# Side-chain replacements in a minibinder for a bacterial PIN domain protein

The target is a bacterial PIN domain-containing protein.

Target sequence: MKTVFADSFYFFALLNDRDPAHPRALEFLQSYRGRLLTTGWILTEVADGLANPVNRNSFLTTFNLLKSEPNVTIVECSAVLQEVGIDLYRERPDKHWSLTDCISFVVMQREGIFEALTGDKHFEQAGFVALLK

Starting binder sequence: NEEKIKEIKEMIKALEEIKKELEELRAEYRNSPDKSKKVENLDKLTNLLIVLVTYMIGKLEQMLEELEQ

Predicted structure:
Amino acid sequence: MKTVFADSFYFFALLNDRDPAHPRALEFLQSYRGRLLTTGWILTEVADGLANPVNRNSFLTTFNLLKSEPNVTIVECSAVLQEVGIDLYRERPDKHWSLTDCISFVVMQREGIFEALTGDKHFEQAGFVALLK
Amino acid sequence: NEEKIKEIKEMIKALEEIKKELEELRAEYRNSPDKSKKVENLDKLTNLLIVLVTYMIGKLEQMLEELEQ
């Protein structure tokens, strides 16, 4: 059974109907039958982007759906993963990759995941397939 | 069983109708000249409901696929 990585891009696209990726994100939500993996760092980024009180329920509902779904894995934040992500961040000063990007790439490589729900070119630069481009 | 398949199809149809109505409401709130907090909250709630209904349709479609092979 295939696993894809869910980047913050996917969650923002779902929750904003003005995002050009919104129709494709909804289609994926409705039709995808495989496994989904994301991280606590991704969900923190999404929560921070939805901190305005009018958006807060959007994050909390999304979070509760993810936790209830048996085919979704949320990788816990850990100091070990953060440190490995920082190592990659340090090694690539030539890239505009955020620390969260670097942690995502480390997790994807460790888990053998090659496709991400993102439109961000950074994932392609790291050798992954961006499913929402 | 065929009775369960029929019930699931009826639920999907009802959810699709609800989704269509929510999309019409979302367009109304997005185009509204009223920019109050109340209208903004209704807009965000409507979009969240569209996501939830889409998720529910997907789960019901998965159940049909499993029953119909």
């Amino acid at each position: 059974m295939k696993t894809v990585f869910a980047d913050s891009f996917y969650f923002f696209a779902l929750l904003n109907d003005r995002d050009p990726a919104h129709p494709r994100a909804l289609e994926f939500l409705q039709s995808y039958r495989g496994r989904l993996l994301t991280t606590g760092w991704i969900l923190t980024e999404v929560a921070d982007g939805l901190a305005n009180p009018v958006n807060r329920n959007s994050f909390l509902t999304t979070f509760n759906l993810l936790k209830s779904e048996p085919n979704v894995t949320i990788v816990e934040c850990s100091a070990v993963l953060q440190e490995v992500g920082i190592d990659l961040y340090r090694e690539r000063p030539d890239k505009h990759w955020s620390l969260t990007d670097c942690i995502s790439f480390v997790v994807m490589q460790r888990e053998g995941i090659f496709e991400a729900l993102t439109g961000d070119k950074h994932f392609e630069q790291a050798g992954f397939v961006a499913l929402l481009k | 069983n065929e009775e369960k398949i029929k019930e699931i199809k009826e639920m999907i149809k009802a959810l699709e109708e609800i989704k269509k109505e929510l999309e019409e409401l979302r367009a109304e709130y997005r185009n509204s000249p009223d920019k109050s907090k109340k209208v903004e909250n209704l807009d965000k709630l409507t979009n969240l409901l569209i996501v939830l209904v889409t998720y529910m349709i997907g789960k019901l479609e998965q159940m049909l696929e499993e029953l119909e092979q």

All structures and outcomes here come from computation, not measurement.

## Round 1: R30E, L48M, I50Q, Y55F

In the starting binder, R30 forms a salt bridge with target D17, L48 rests on target S58 and T61, I50 grazes target L26, and Y55 hydrogen-bonds to target E69.

With these replacements, the design ranks worse. Q50 gains a hydrogen bond to target H22, but M48 loses target T61 and E30 faces the negative target D17. Charge repulsion is a plausible contributor.

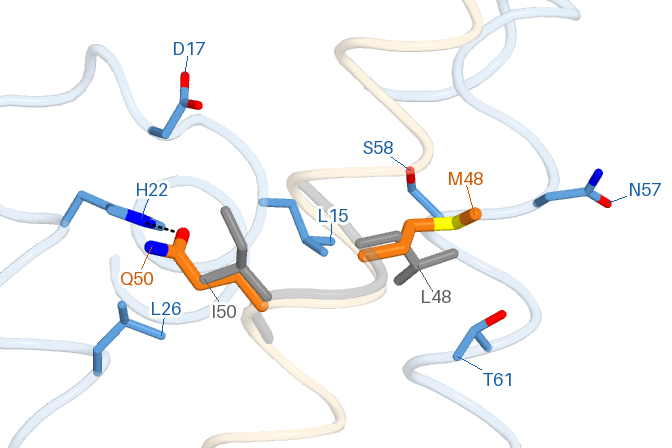
L48M and I50Q near target H22, L26, S58 and T61, with old side chains gray, new ones orange and target residues blue. The close-ups each come from a single predicted structure, whose polar contacts are dashed; the text counts only contacts that most of the models share.

## Round 2: L45E, T54V

Binder L45 has no steady partner, while T54 sits against target L26, L29 and Q30.

The pair is predicted to bind better and is carried forward. E45 hydrogen-bonds to target N57, which may outweigh V54 losing touch with target L29.

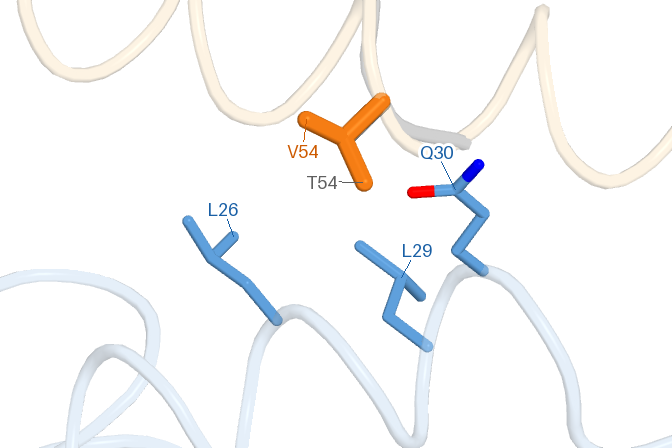
T54V beside target L26, L29 and Q30.

## Round 3: K19R, D43A, V54T, Y55F

Binder K19 and D43 make little contact. V54 touches target L26 and Q30, and Y55 lies against target L29 and L65 while hydrogen-bonding to target E69.

The modelled interface improves, making this the best design so far. R19 hydrogen-bonds to target Q30, the restored T54 regains target L29, and F55 keeps the ring's packing. Binder N47 also adds hydrogen bonds to target H22 and the L14 backbone. The richer polar network may explain the gain, though no replacement is tested alone.

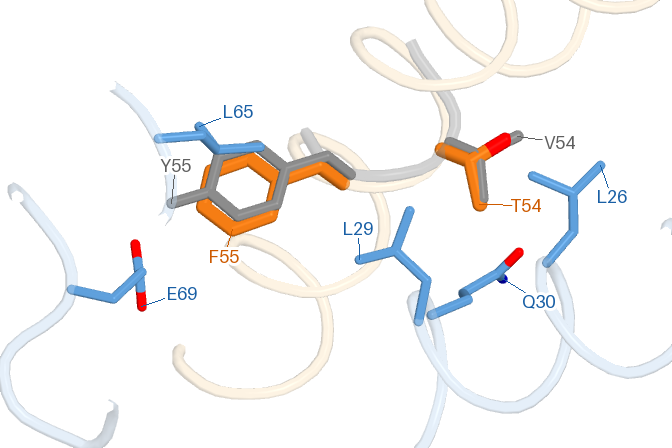
Y55F and V54T among target L26, L29, Q30, L65 and E69.

## Round 4: R26D, E65Q

Both original binder residues form salt bridges, R26 with target D17 and E65 with target R33.

The variant is predicted to bind worse. D26 puts a negative charge beside target D17, and neutral Q65 hardly reaches target R33, so poorer charge pairing is the likely cause.

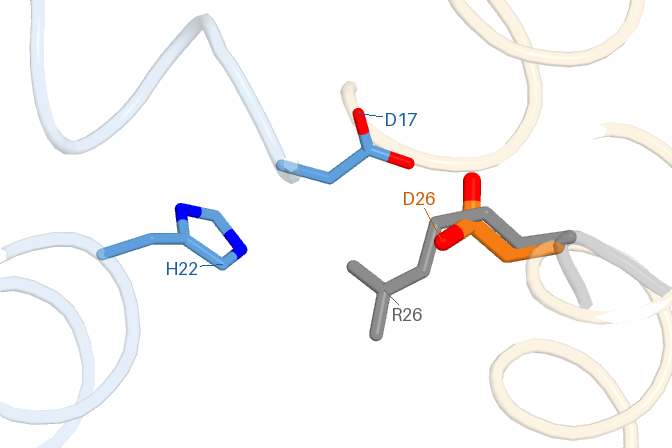
R26D beside target D17 and H22.

## Round 5: R26D, R30V, E40R, F55Q

Binder R26 and R30 pair with target D17, E40 pairs with target R18, and F55 covers target L29 and L65.

This design ranks far worse. It cannot be placed reliably on the target, so its contacts are unknown. Disrupting complementary charges while removing a hydrophobic ring probably costs too much.

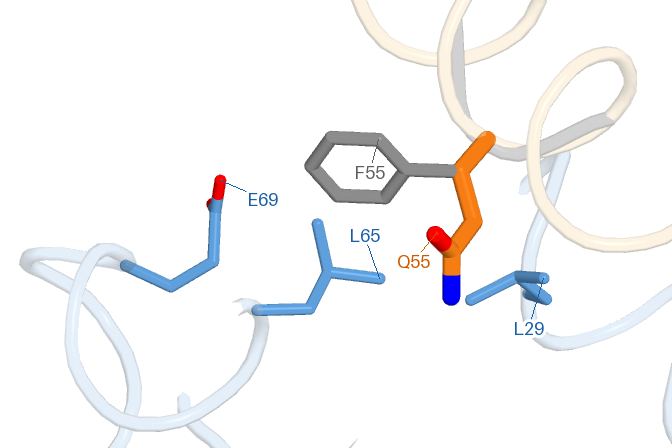
F55Q, overlaid on the earlier pose, near target L29, L65 and E69.

## Round 6: R30K, N47Q, G58L, E65R

Binder N47 hydrogen-bonds to the backbone of target L14 and L15, and G58 skims target Q30 and R33. R30 and E65 pair with target D17 and R33, respectively.

Predicted binding is far worse, and no trustworthy pose emerges. A longer amide might miss the backbone, leucine might crowd the interface, and R65 might repel target R33.

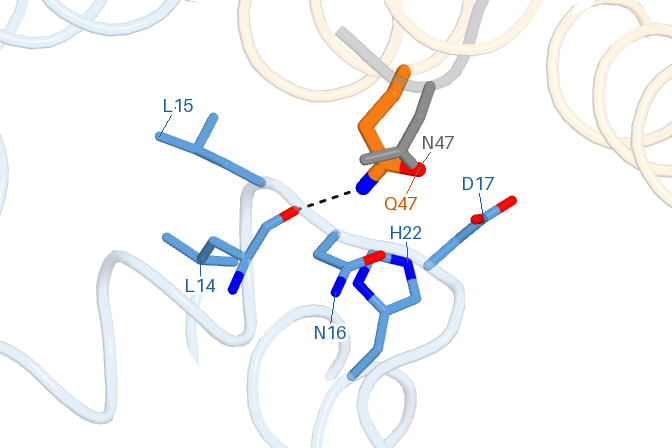
N47Q near target L14, L15, D17 and H22.

## Round 7: K44S, K59N

Binder K44 hydrogen-bonds to target N55, and K59 forms a salt bridge with target E69.

The ranking hardly moves, and neither replacement is kept. Both interactions disappear with the shorter side chains, suggesting that neither is essential.

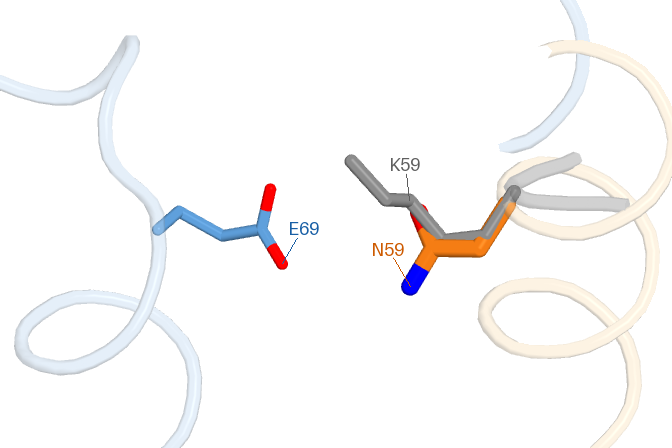
K59N beside target E69.

## Round 8: R26H, R30W, K59E, E61D

Binder R26 and R30 engage target D17, K59 pairs with target E69, and E61 contacts target Q30 and R33.

The modelled interface deteriorates sharply. H26 and W30 still touch target D17 but form no salt bridges, E59 confronts the like-charged target E69, and D61 loses target Q30. Packing apparently cannot make up for the poorer electrostatics.

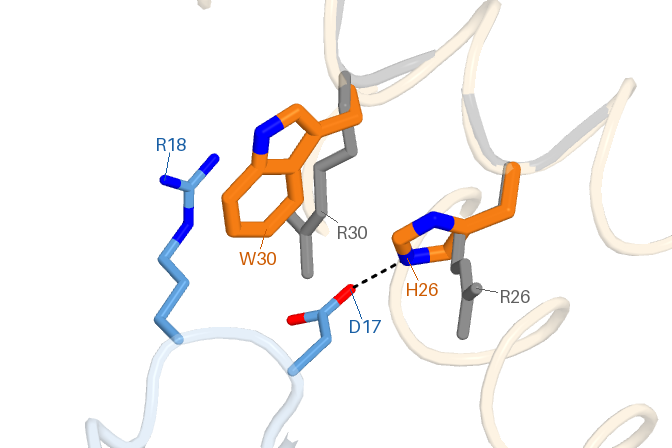
R30W and R26H near target D17 and R18, with the old binder overlaid on the new pose.

## Round 9: I50V, L52K

Binder I50 only brushes target L26, whereas L52 leans on target T61 and L65.

Predicted binding is about the same, so the best design so far stays. V50 remains marginal, and K52 keeps target T61, perhaps because lysine's hydrocarbon stem partly substitutes for leucine.

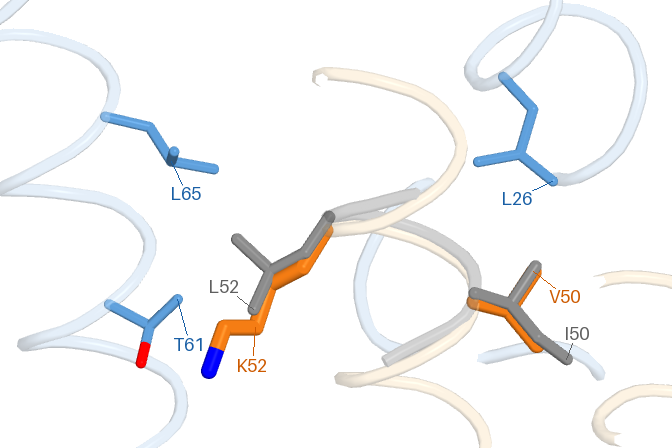
L52K and I50V near target L26, T61 and L65.

## Round 10: R30Y, I57L, K59M, E65D

Binder R30, K59 and E65 form salt bridges with target D17, E69 and R33, respectively, and I57 touches target Q30.

The result ranks far worse. Those bridges vanish, although Y30 hydrogen-bonds to target D17 and L57 keeps its contact. Since K59 is dispensable in round 7, the losses at binder positions 30 and 65 are likelier causes.

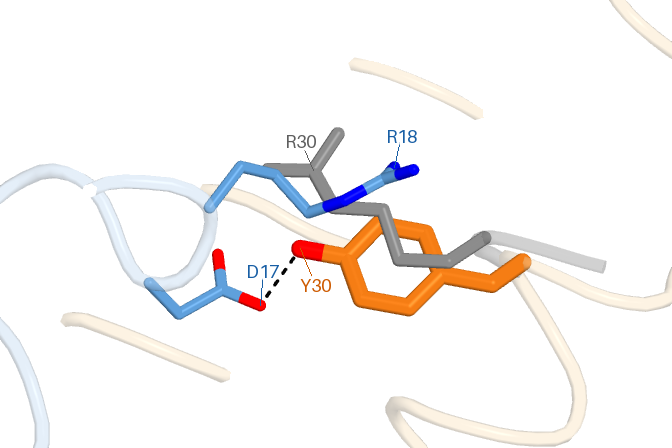
R30Y beside target D17 and R18.

## Round 11: R19Q, N41M, T54I, G58T

Binder R19, T54 and G58 surround target Q30, with R19 supplying a hydrogen bond. N41 touches target V54.

This combination is predicted to bind far worse. Q19 loses the hydrogen bond. I54 and T58 both meet target Q30, while neighboring binder F55 and I57 lose contacts, hinting that the added bulk disturbs how the helix sits.

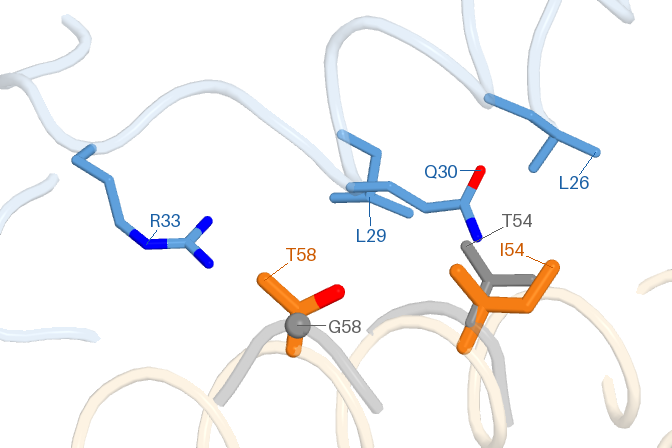
T54I and G58T near target L26, L29, Q30 and R33.

## Round 12: E16K, L42K, L48F, M63K

Binder L48 lies against target S58 and T61. E16, L42 and M63 have no lasting contact with the target.

The variant ranks better and becomes the best design so far. F48 keeps the leucine's partners and also reaches target L15, while binder V51 now meets target L14. The lysines make little or no contact, so fuller hydrophobic packing is the likeliest reason, though the shift in charge may contribute.

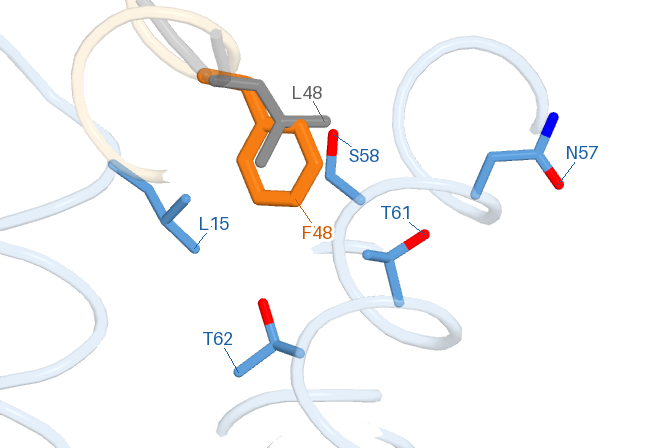
L48F among target L15, S58, T61 and T62.

## Round 13: K59I, E61L

Binder K59 pairs with target E69, and E61 hydrogen-bonds to target Q30.

The modelled interface deteriorates. I59 scarcely reaches target E69, and L61 touches target Q30 without a hydrogen bond. Losing that bond, or placing greasy groups beside polar partners, may be responsible.

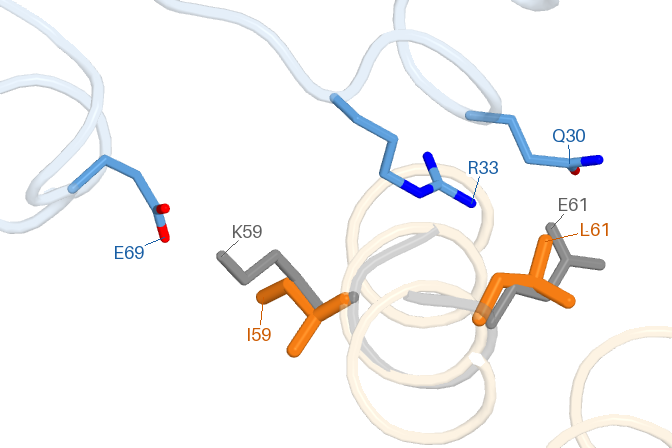
E61L and K59I near target Q30, R33 and E69.

## Round 14: R30D, N47K, F48H, T54Y

Binder R30 pairs with target D17, N47 holds the target backbone, F48 reaches target L15, and T54 fits against target L26, L29 and Q30.

The design ranks far worse. K47 trades its hydrogen bonds for a salt bridge with target D17, which D30 now faces with like charge. H48 loses target L15 and T61, and Y54 loses target L29. Any of these could contribute.

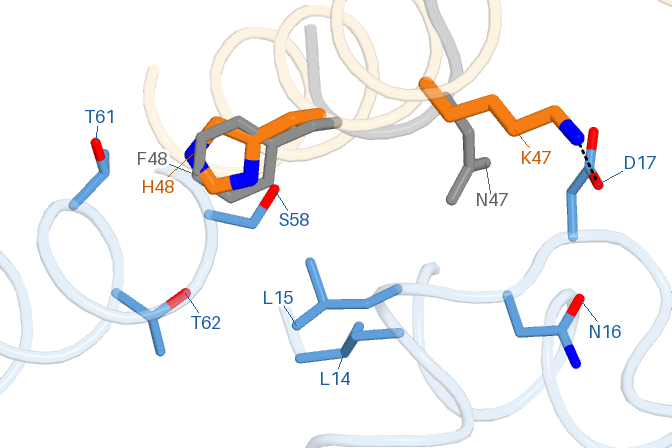
N47K and F48H near target L14, L15, D17, S58 and T61.

## Round 15: N41L, N47H

Binder N41 grazes target V54, while N47 hydrogen-bonds to target H22 and the L14 and L15 backbone.

The pair is predicted to bind worse. L41 settles against target V54, but H47 keeps only the hydrogen bond to target L14. Its ring probably cannot reproduce the geometry of asparagine's small amide.

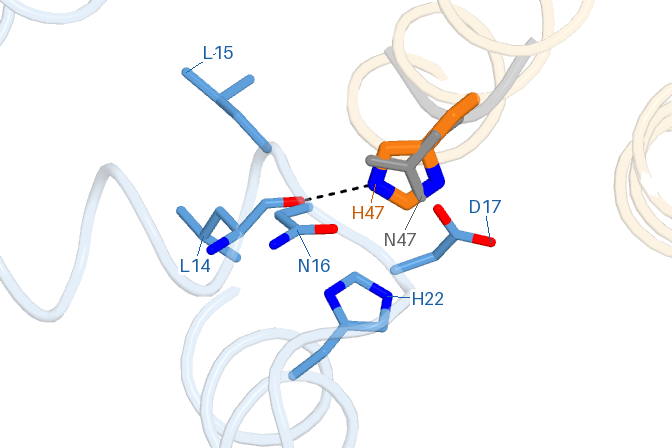
N47H near target L14, L15, D17 and H22.

## Round 16: R26L, N41D, L49A, F55Y

Binder R26 engages target D17 and H22, and F55 covers target L29, L65 and E69. N41 and L49 make little or no contact.

The ranking is essentially unchanged, and the replacements are not kept. L26 still touches target D17, and Y55 hydrogen-bonds to target E69. Either the R26 salt bridge is dispensable while R30 remains, or the other replacements offset its loss.

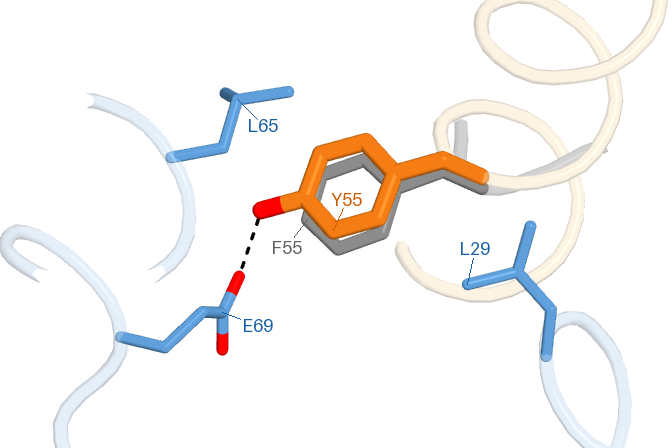
F55Y beside target L29, L65 and E69.

## Round 17: R19K, L52F

Binder R19 hydrogen-bonds to target Q30, and L52 now only skims target T61 and L65.

Predicted binding stays level, leaving the best design so far in place. K19 loses the hydrogen bond while F52 rests on target L65, effects that may be small or may cancel.

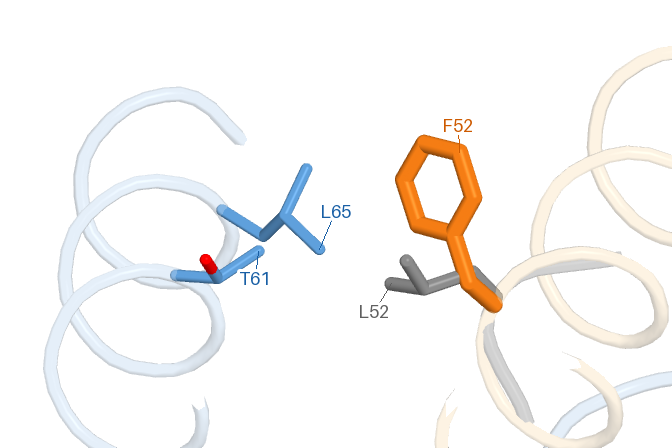
L52F near target T61 and L65.

## The final design

The best design overall comes from round 12 and carries E16K, K19R, L42K, D43A, L45E, L48F, Y55F and M63K. It ranks far better than the start, with a confidently predicted interface.

Final binder sequence: NEEKIKEIKEMIKALKEIRKELEELRAEYRNSPDKSKKVENKAKETNFLIVLVTFMIGKLEQKLEELEQ

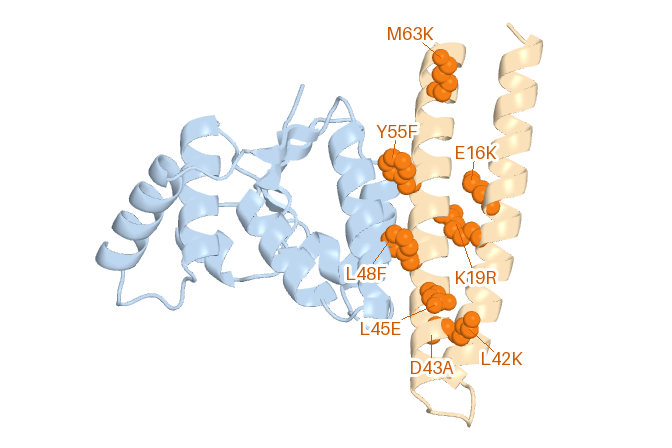
The final complex, with the target pale blue, the binder pale orange and side chains that differ from the start as orange spheres.

## What this target wants from a binder

At the center of the binder's second helix, the predictions favor asparagine at 47 to hydrogen-bond to the target backbone and phenylalanine at 48 to reach target L15. Position 55 suits phenylalanine or tyrosine over target L29 and L65. Small residues appear preferable nearby: threonine or valine at 54 and glycine at 58.

Around this core, the predictions favor complementary polar groups: binder R30 against target D17, E40 against target R18, E65 against target R33, and E61 against target Q30. Binder positions 19, 26, 44, 50, 52 and 59 tolerate some change.

Designs rank worse with acids at binder positions 26 or 30, replacements of R30, N47 or E65, polar residues such as H48 or Q55 in the core, or extra bulk at 54 and 58. Because replacements always come in groups, each of these preferences remains an inference.